The binder, an antibody Fv, covers a tyrosine-rich helical patch and the neighboring strands and loops of ribosomal silencing factor RsfS from Atribacterota. Structures and binding effects alike come from a computer model's assessment of the interface, not from measurement.

Target: MYLKSNAKKIAIFFAQALEEKKAKDIVILDIKRISIIADYFIISTAQSTTHLKTLSNTIIKKLKESNINRNLIYEGNANTGWVLLDCGDVVIHLFSEEKRNYYHLEYIWQEAKKITAW

Starting design: VH: EVQLLQSGAELVRPGALVKLSCKASGFTITKYIMHWVKQRPEQGLEWFGWIFPKSGNTIYDPKFQGKASITADTSSNTAYLQLSSLTSEDTAVYYCAGRDVYEGGIAYWGQGTSVTVSS VL: DVLMTQTPLSLPVSLGDQASISCRSSQSLMVFYGFIGLEWYLQKPGQSPKLLIYKVSNRASGVPDRFSGSGSGTDFTLKISRVEAEDLGVYYCFQTSEGPETFGGGTKLEIK

Computed backbone of the complex, before any changes:
Amino acid sequence: MYLKSNAKKIAIFFAQALEEKKAKDIVILDIKRISIIADYFIISTAQSTTHLKTLSNTIIKKLKESNINRNLIYEGNANTGWVLLDCGDVVIHLFSEEKRNYYHLEYIWQEAKKITAW
Amino acid sequence: EVQLLQSGAELVRPGALVKLSCKASGFTITKYIMHWVKQRPEQGLEWFGWIFPKSGNTIYDPKFQGKASITADTSSNTAYLQLSSLTSEDTAVYYCAGRDVYEGGIAYWGQGTSVTVSS
Amino acid sequence: DVLMTQTPLSLPVSLGDQASISCRSSQSLMVFYGFIGLEWYLQKPGQSPKLLIYKVSNRASGVPDRFSGSGSGTDFTLKISRVEAEDLGVYYCFQTSEGPETFGGGTKLEIK
Repeated sequence: MYLKSNAKKIAIFFAQALEEKKAKDIVILDIKRISIIADYFIISTAQSTTHLKTLSNTIIKKLKESNINRNLIYEGNANTGWVLLDCGDVVIHLFSEEKRNYYHLEYIWQEAKKITAW
Repeated sequence: EVQLLQSGAELVRPGALVKLSCKASGFTITKYIMHWVKQRPEQGLEWFGWIFPKSGNTIYDPKFQGKASITADTSSNTAYLQLSSLTSEDTAVYYCAGRDVYEGGIAYWGQGTSVTVSS
Repeated sequence: DVLMTQTPLSLPVSLGDQASISCRSSQSLMVFYGFIGLEWYLQKPGQSPKLLIYKVSNRASGVPDRFSGSGSGTDFTLKISRVEAEDLGVYYCFQTSEGPETFGGGTKLEIK
């Protein structure tokens, strides 16, 4: 309940953290009306494996430092070009450019409202 | 009715260039991932690559990069496969096929186009 | 590249028998949220391939319920509970979890 009212602000907070660390092509998808998986997806592109690790660690650190009442589940591997950070109602997908083009998540969820300015 | 109609058989010389077409009817290719699959005589299926016509994005098996060029023309609802520098190893049937972007398998297959490379 | 190994290469059966075809991948096919891009196709002589199963266990439209898919990780199975004459042909597994996408080598289902 209150998690849904806060989810958009948390998604924007994470997107801002990724932007600060120079992630490319950051998109927030509002999927809460088309799926039960989550309320928001954040999709972004890292420029290298090292950058992907940095982005992952930034999100983990920001969650710990910011009094946000979410648990985080880390899935995937920076070396494969895909990392998923599952914060429940906000899920962050970090991709290499190659993997982002291959999986094309924003086209799969094309009915979702996109938020590209915050 | 949903259909993928491929262009006719090709008999070509080594070193030639050929462009195969795959016209969709009953659906719009911008809602699909359009695959190309190769099958040499009496052999199995070999994935070549795909195009997502809505974005123009293409993915190739590295073995065929430089050999093949996959394109699409959304105005004619047609996908294309161009093969260059043909050799006898390119003698095969080439299938186009469509996958719904949202999910599902590759449900729609063309009838195949036979390409024969002979001197 | 993900190598897909099918066994057996040839599977002779009598009509009405159960048939089981194995497909093994060289690495896990699991992506996110339990998605596994494993599919099964049948190619009858002189025909284009036809989708049977997608996402391991989902039957495509029009596919009889005697076909079932199962598996996880690297090991996948297609079962036909009662083989009919129309089921004869070559079966291919196909992974679409990672590019380049790859077919198995095929299993020819044929009458003893």

Numbering is sequential along each chain, without an antibody scheme. Binder residues are marked VH or VL, and unmarked residues belong to the target. Each variant is built on and compared with the working design, the best one so far.

## Variant 1

Problem: VH Lys54 in CDR-H2 hydrogen-bonds to Gln110. VH Tyr102 in CDR-H3 does too, while resting against Ile108 and Gln110. What does VH K54Y/Y102G do?

Solution: It is predicted to bind far better and becomes the working design. VH Tyr54 lies against Tyr107, while VH Gly102 makes no lasting contact. Aromatic packing, removal of a bulky ring, or both may outweigh the lost hydrogen bonds.

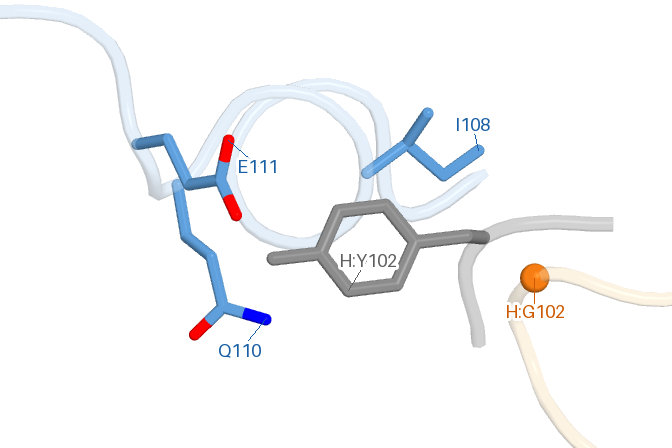
VH Y102G is shown with the old side chain gray, the new residue orange, and target Ile108, Gln110 and Glu111 blue. Dashes in these pictures mark polar contacts in a single prediction; the text counts only contacts that most of the models share.

## Variant 2

Problem: VH Tyr54 contacts Tyr107, and VL Glu98 in CDR-L3 now only grazes Lys99, Tyr102 and Tyr103. How does VH Y54K/VL E98S fare?

Solution: The predicted loss is large. The model cannot place the binder reliably, so new contacts are unknown. Giving up the ring beside Tyr107 is a plausible cause, though the lost negative charge may also matter.

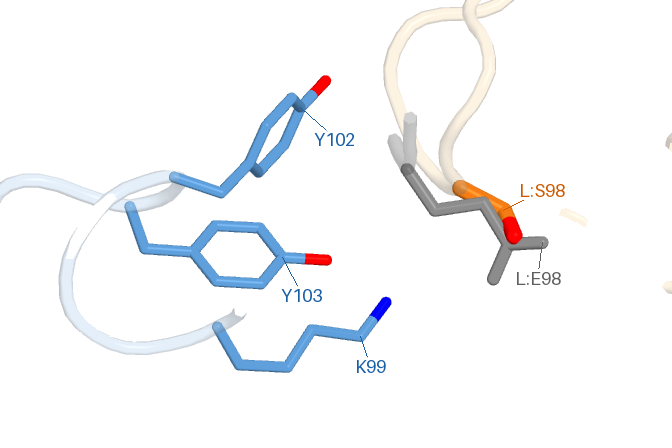
VL E98S, laid onto the earlier design's pose, appears with target Lys99, Tyr102 and Tyr103.

## Variant 3

Problem: VH Thr30 in CDR-H1 brushes Tyr107, against which VH Tyr54 rests. What follows from VH T30G/Y54E?

Solution: This variant is far inferior by the score, with no dependable binding geometry. A carboxylate is probably a poor substitute for a ring against Tyr107, although glycine could also loosen CDR-H1.

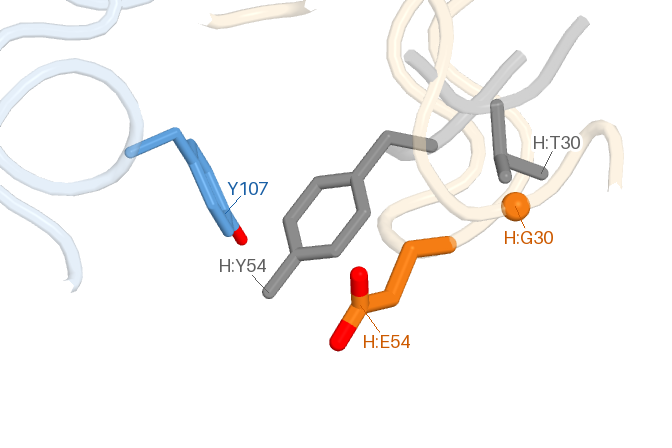
VH T30G/Y54E is drawn beside target Tyr107.

## Variant 4

Problem: VH Trp50 lies against Tyr102 and His104, and VH Val101 against Tyr107. Does VH W50T/V101I help or hurt?

Solution: It is predicted to impair binding severely, and the complex is too uncertain to read. Threonine offers much less surface than tryptophan, while isoleucine might crowd Tyr107. Either could be responsible.

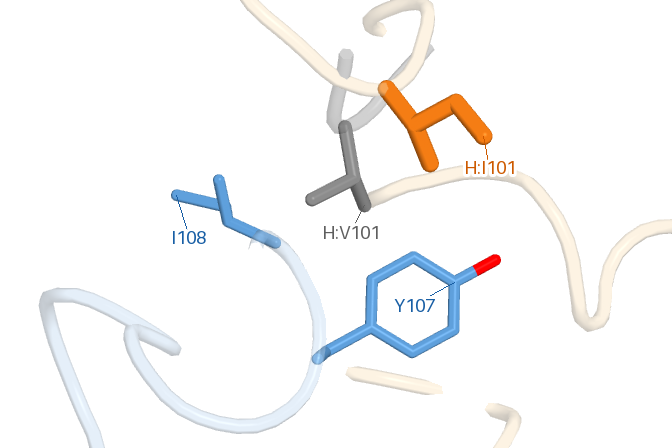
VH V101I is overlaid on the earlier design's pose near target Tyr107 and Ile108.

## Variant 5

Problem: VH Asn57 touches and hydrogen-bonds to Asn101, while VL Glu98 skims Lys99, Tyr102 and Tyr103. What is the effect of VH N57H/VL E98F?

Solution: The pair is computed to be highly unfavorable, and no trustworthy pose emerges. Histidine may not reproduce the small amide's fit, and phenylalanine offers no charge to complement Lys99.

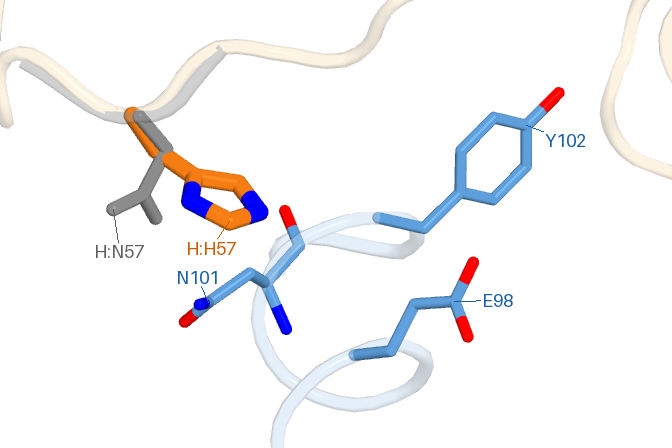
VH N57H, placed on the earlier design's pose, is shown with target Glu98, Asn101 and Tyr102.

## Variant 6

Problem: In CDR-L1, VL Val31 meets Trp82, and VL Phe32 covers Glu75, Gly76, Trp82 and Leu84. How does VL V31P/F32L compare?

Solution: It is predicted to bind far worse, with its placement unresolved. Proline at VL 31 may bend the loop unsuitably, or leucine may fit the strand surface poorly.

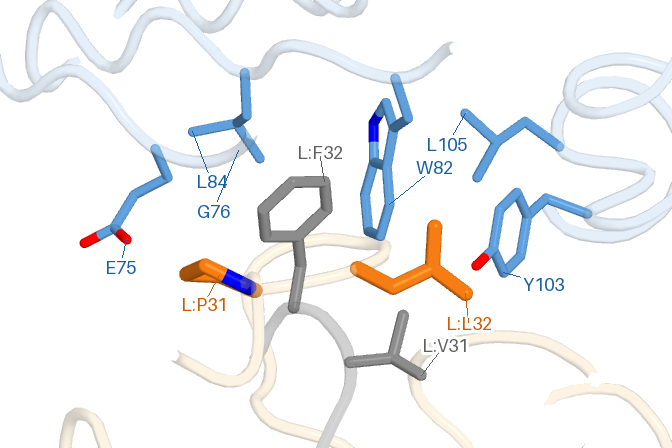
VL V31P/F32L appears with target Glu75, Gly76, Trp82, Leu84, Tyr103 and Leu105.

## Variant 7

Problem: VH Phe52 sits against His104 and Tyr107, and VL Glu98 lightly touches Lys99, Tyr102 and Tyr103. What does VH F52L/VL E98V bring?

Solution: It brings a large predicted loss and no reliable docking. Leucine lacks the flat face that probably suits the two target rings, but the acid near Lys99 disappears too, so the causes cannot be separated.

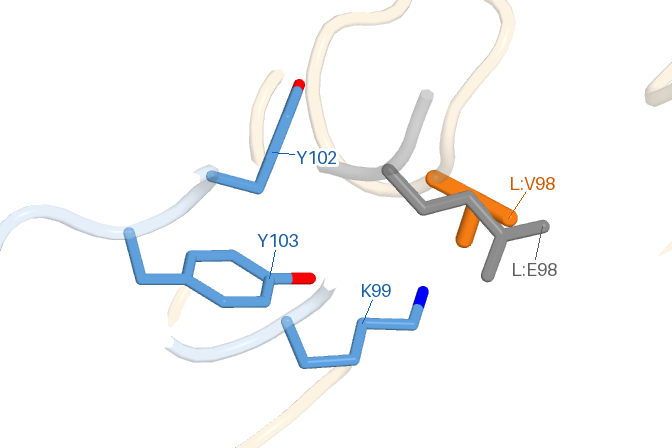
VL E98V is superimposed on the earlier design's pose beside target Lys99, Tyr102 and Tyr103.

## Variant 8

Problem: VH Trp50 contacts Tyr102 and His104, and VH Asn57 hydrogen-bonds to Asn101. What happens with VH W50S/N57T?

Solution: The variant is inferior by the score. VH Ser50 has no stable partner, and VH Thr57 touches Asn101 without the hydrogen bond. A new contact between VH Val101 and Ile108 apparently cannot compensate.

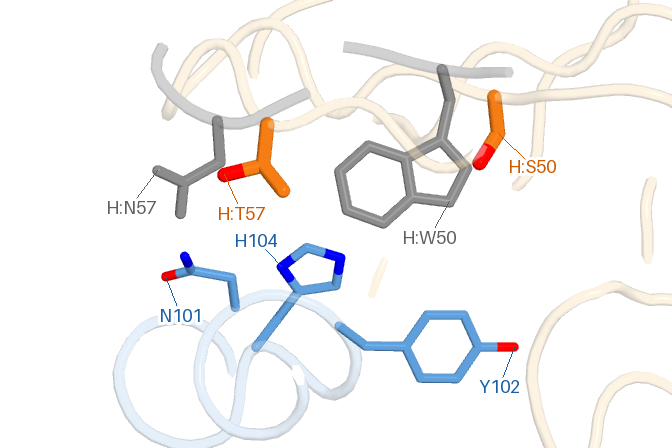
VH W50S/N57T is shown with target Asn101, Tyr102 and His104.

## Variant 9

Problem: VL Phe32 spans Glu75, Gly76, Trp82 and Leu84, while VL Glu98 makes only glancing contact with Lys99, Tyr102 and Tyr103. How does VL F32P/E98D fare?

Solution: It is predicted to improve binding, and both mutations are carried forward. VL Pro32 covers the same patch, VL Asp98 forms a salt bridge with Lys99, and VL Tyr33 gains a backbone hydrogen bond to Glu75. Packing is lost between VH Ile59 and Tyr102, VL Val31 and Trp82, and VL Tyr33 and Ile37. Proline may hold the loop in a useful shape, and the shorter acid may position its charge better.

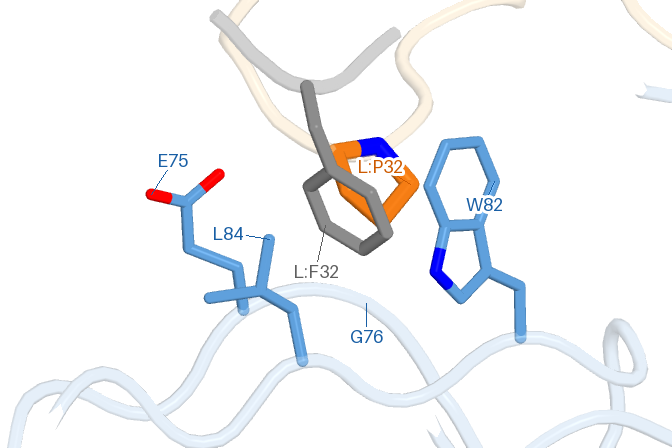
VL F32P is drawn with target Glu75, Gly76, Trp82 and Leu84.

## Variant 10

Problem: VH Gly102 has no regular target partner. VL Tyr33 touches Leu84 and His93, hydrogen-bonds to His93, and makes a backbone hydrogen bond to Glu75. What does VH G102L/VL Y33F do?

Solution: Superior by the score, it becomes the working design. VH Leu102 reaches Tyr107 and Ile108. VL Phe33 gives up the His93 hydrogen bond, keeps the other contacts and adds Ile37 and Phe41. Both mutations plausibly bury more nonpolar surface, though their shares are unknown.

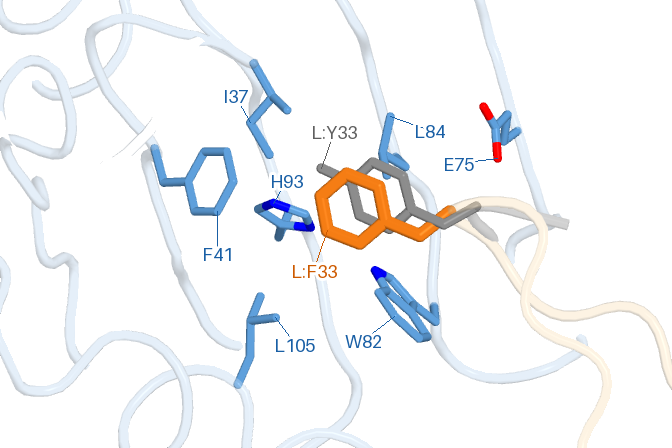
VL Y33F appears among target Ile37, Phe41, Glu75, Trp82, Leu84, His93 and Leu105.

## Variant 11

Problem: VL Val31 just reaches Tyr103, with which VL Ser97 makes a backbone hydrogen bond. Does VL V31L/S97F help or hurt?

Solution: It is computed to be unfavorable. VL Leu31 rests against Trp82 and Tyr103, and VL Phe97 retains the backbone bond, so the contacts do not explain the loss.

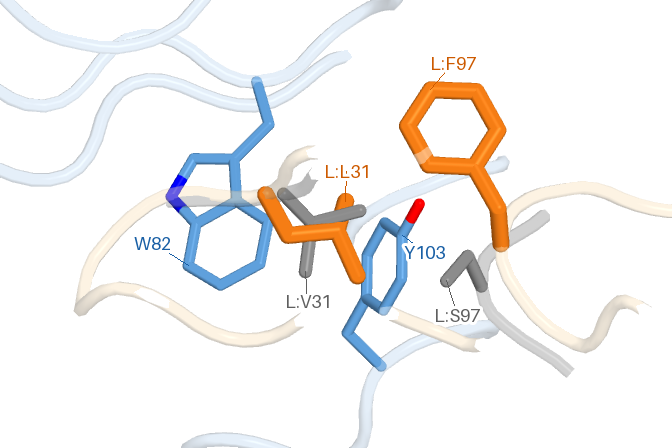
VL V31L/S97F is shown beside target Trp82 and Tyr103.

## Variant 12

Problem: VL Pro32 lies against Glu75, Trp82 and Leu84, and VL Asp98 pairs with Lys99. What follows from VL P32I/D98E?

Solution: Binding is predicted to be far worse. VL Glu98 keeps the salt bridge, but VL Ile32 shifts to Tyr103. VL Phe33 picks up Leu105 while losing Leu84 and its backbone bond to Glu75. A displaced CDR-L1 seems the likelier cause, although the longer acid may contribute.

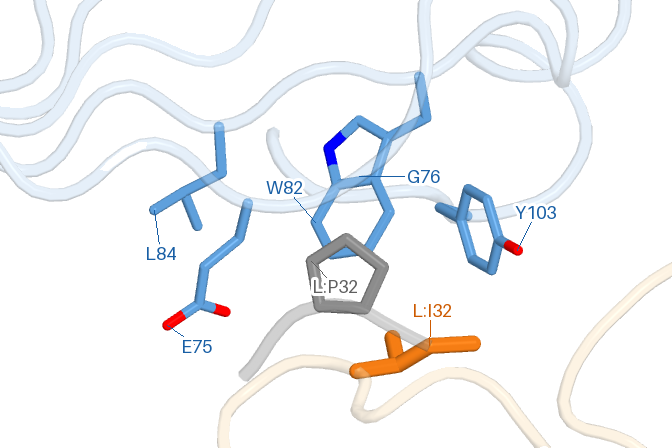
VL P32I appears with target Glu75, Gly76, Trp82, Leu84 and Tyr103.

## Variant 13

Problem: VH Val101 contacts Tyr107, while VL Val31 grazes Tyr103. How does VH V101L/VL V31T compare?

Solution: It is far inferior by the score, and the model settles on no convincing arrangement. With no contacts to inspect, one can only suggest that a compact, nonpolar valine supports the shape of one or both loops.

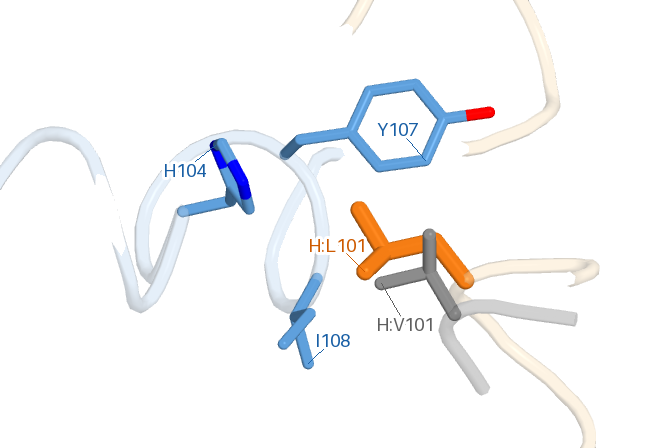
VH V101L is drawn near target His104, Tyr107 and Ile108.

## Variant 14

Problem: VH Leu102 meets Tyr107 and Ile108, and VL Glu101 touches and hydrogen-bonds to target Tyr102. What is the effect of VH L102Y/VL E101M?

Solution: A large loss is predicted. Both new side chains keep the same packing partners, but VL Met101 lacks the hydrogen bond. The target tyrosine may need a polar partner, and a ring at VH 102 may also fit less well than leucine.

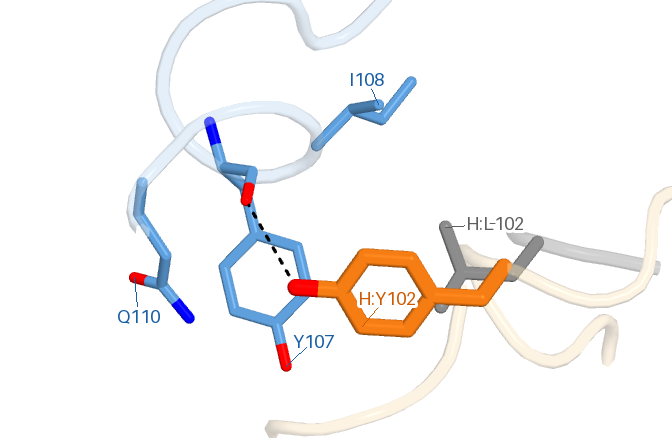
VH L102Y is shown with target Tyr107, Ile108 and Gln110.

## Variant 15

Problem: VH Ile33 in CDR-H1 rests on His104, and VL Ser97 has a backbone hydrogen bond to Tyr103. What does VH I33L/VL S97L bring?

Solution: The pair is computed to be strongly unfavorable. Both leucines preserve those interactions, leaving the result unexplained by contacts.

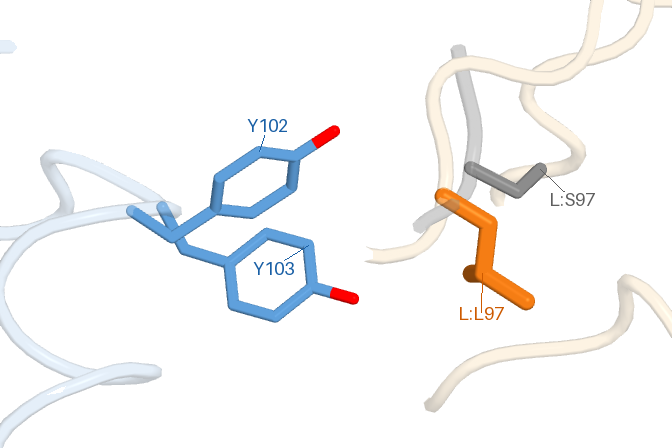
VL S97L appears beside target Tyr102 and Tyr103.

## Variant 16

Problem: VH Glu103 in CDR-H3 makes no persistent target contact, while VL Pro32 touches Glu75, Trp82 and Leu84. How does VH E103Y/VL P32L fare?

Solution: It is predicted to impair binding greatly. VH Tyr103 reaches Ile108, but VL Leu32 now lies against Trp82 and Tyr103, and VL Phe33 loses its backbone bond to Glu75. As in variant 12, replacing proline appears to disturb the seating of CDR-L1, though the VH mutation may share the cost.

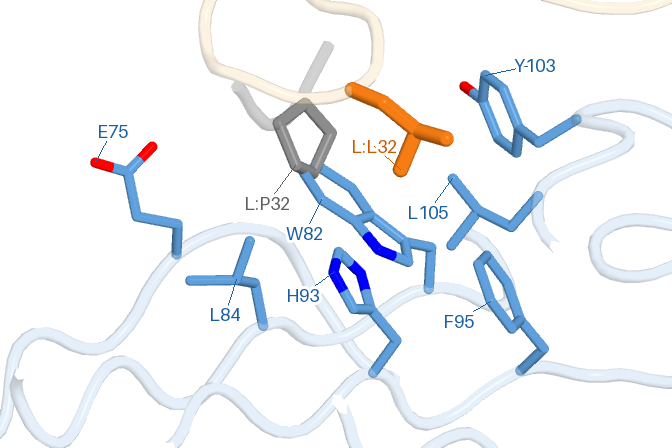
VL P32L is drawn with target Glu75, Trp82, Leu84, His93, Phe95, Tyr103 and Leu105.

## What the target wants

The best design overall is variant 10, carrying VH K54Y/Y102L and VL F32P/Y33F/E98D relative to the start. It is predicted to bind far better than the starting design, and its interface is modelled with moderate confidence.

Final design: VH: EVQLLQSGAELVRPGALVKLSCKASGFTITKYIMHWVKQRPEQGLEWFGWIFPYSGNTIYDPKFQGKASITADTSSNTAYLQLSSLTSEDTAVYYCAGRDVLEGGIAYWGQGTSVTVSS VL: DVLMTQTPLSLPVSLGDQASISCRSSQSLMVPFGFIGLEWYLQKPGQSPKLLIYKVSNRASGVPDRFSGSGSGTDFTLKISRVEAEDLGVYYCFQTSDGPETFGGGTKLEIK

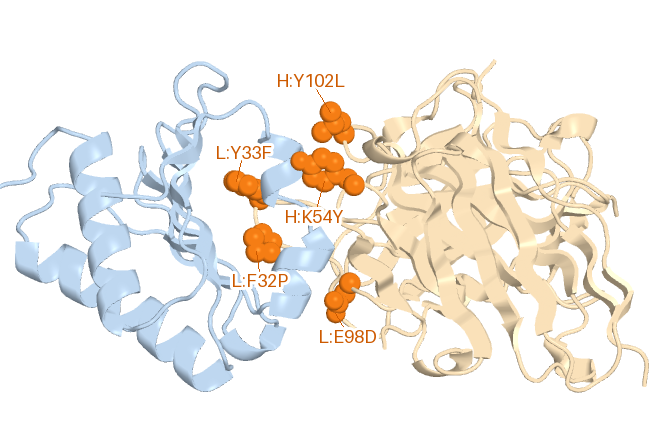
The whole final complex is shown with the target pale blue, the binder pale orange, and side chains that differ from the start as orange spheres.

Because mutations come in pairs, preferences at single positions are inferences. On the helical patch, the predictions favor aromatic side chains at VH 50, 52 and 54 against Tyr102, His104 and Tyr107. Aliphatic VH Ile33, Val101 and Leu102 complete the packing over His104, Tyr107 and Ile108, with VH Asn57 beside Asn101.

On the strands, they favor proline at VL 32 against Trp82 and Leu84, followed by phenylalanine at VL 33, which reaches Ile37 and Phe41 and makes a backbone hydrogen bond to Glu75. In CDR-L3, they favor a small serine at VL 97, aspartate at VL 98 for Lys99, and glutamate at VL 101 for Tyr102.

The predictions argue against stripping the CDR-H2 rings, neutralizing those CDR-L3 acids, enlarging VH 101 or VL 97, replacing VL Val31, or putting leucine or isoleucine at VL 32.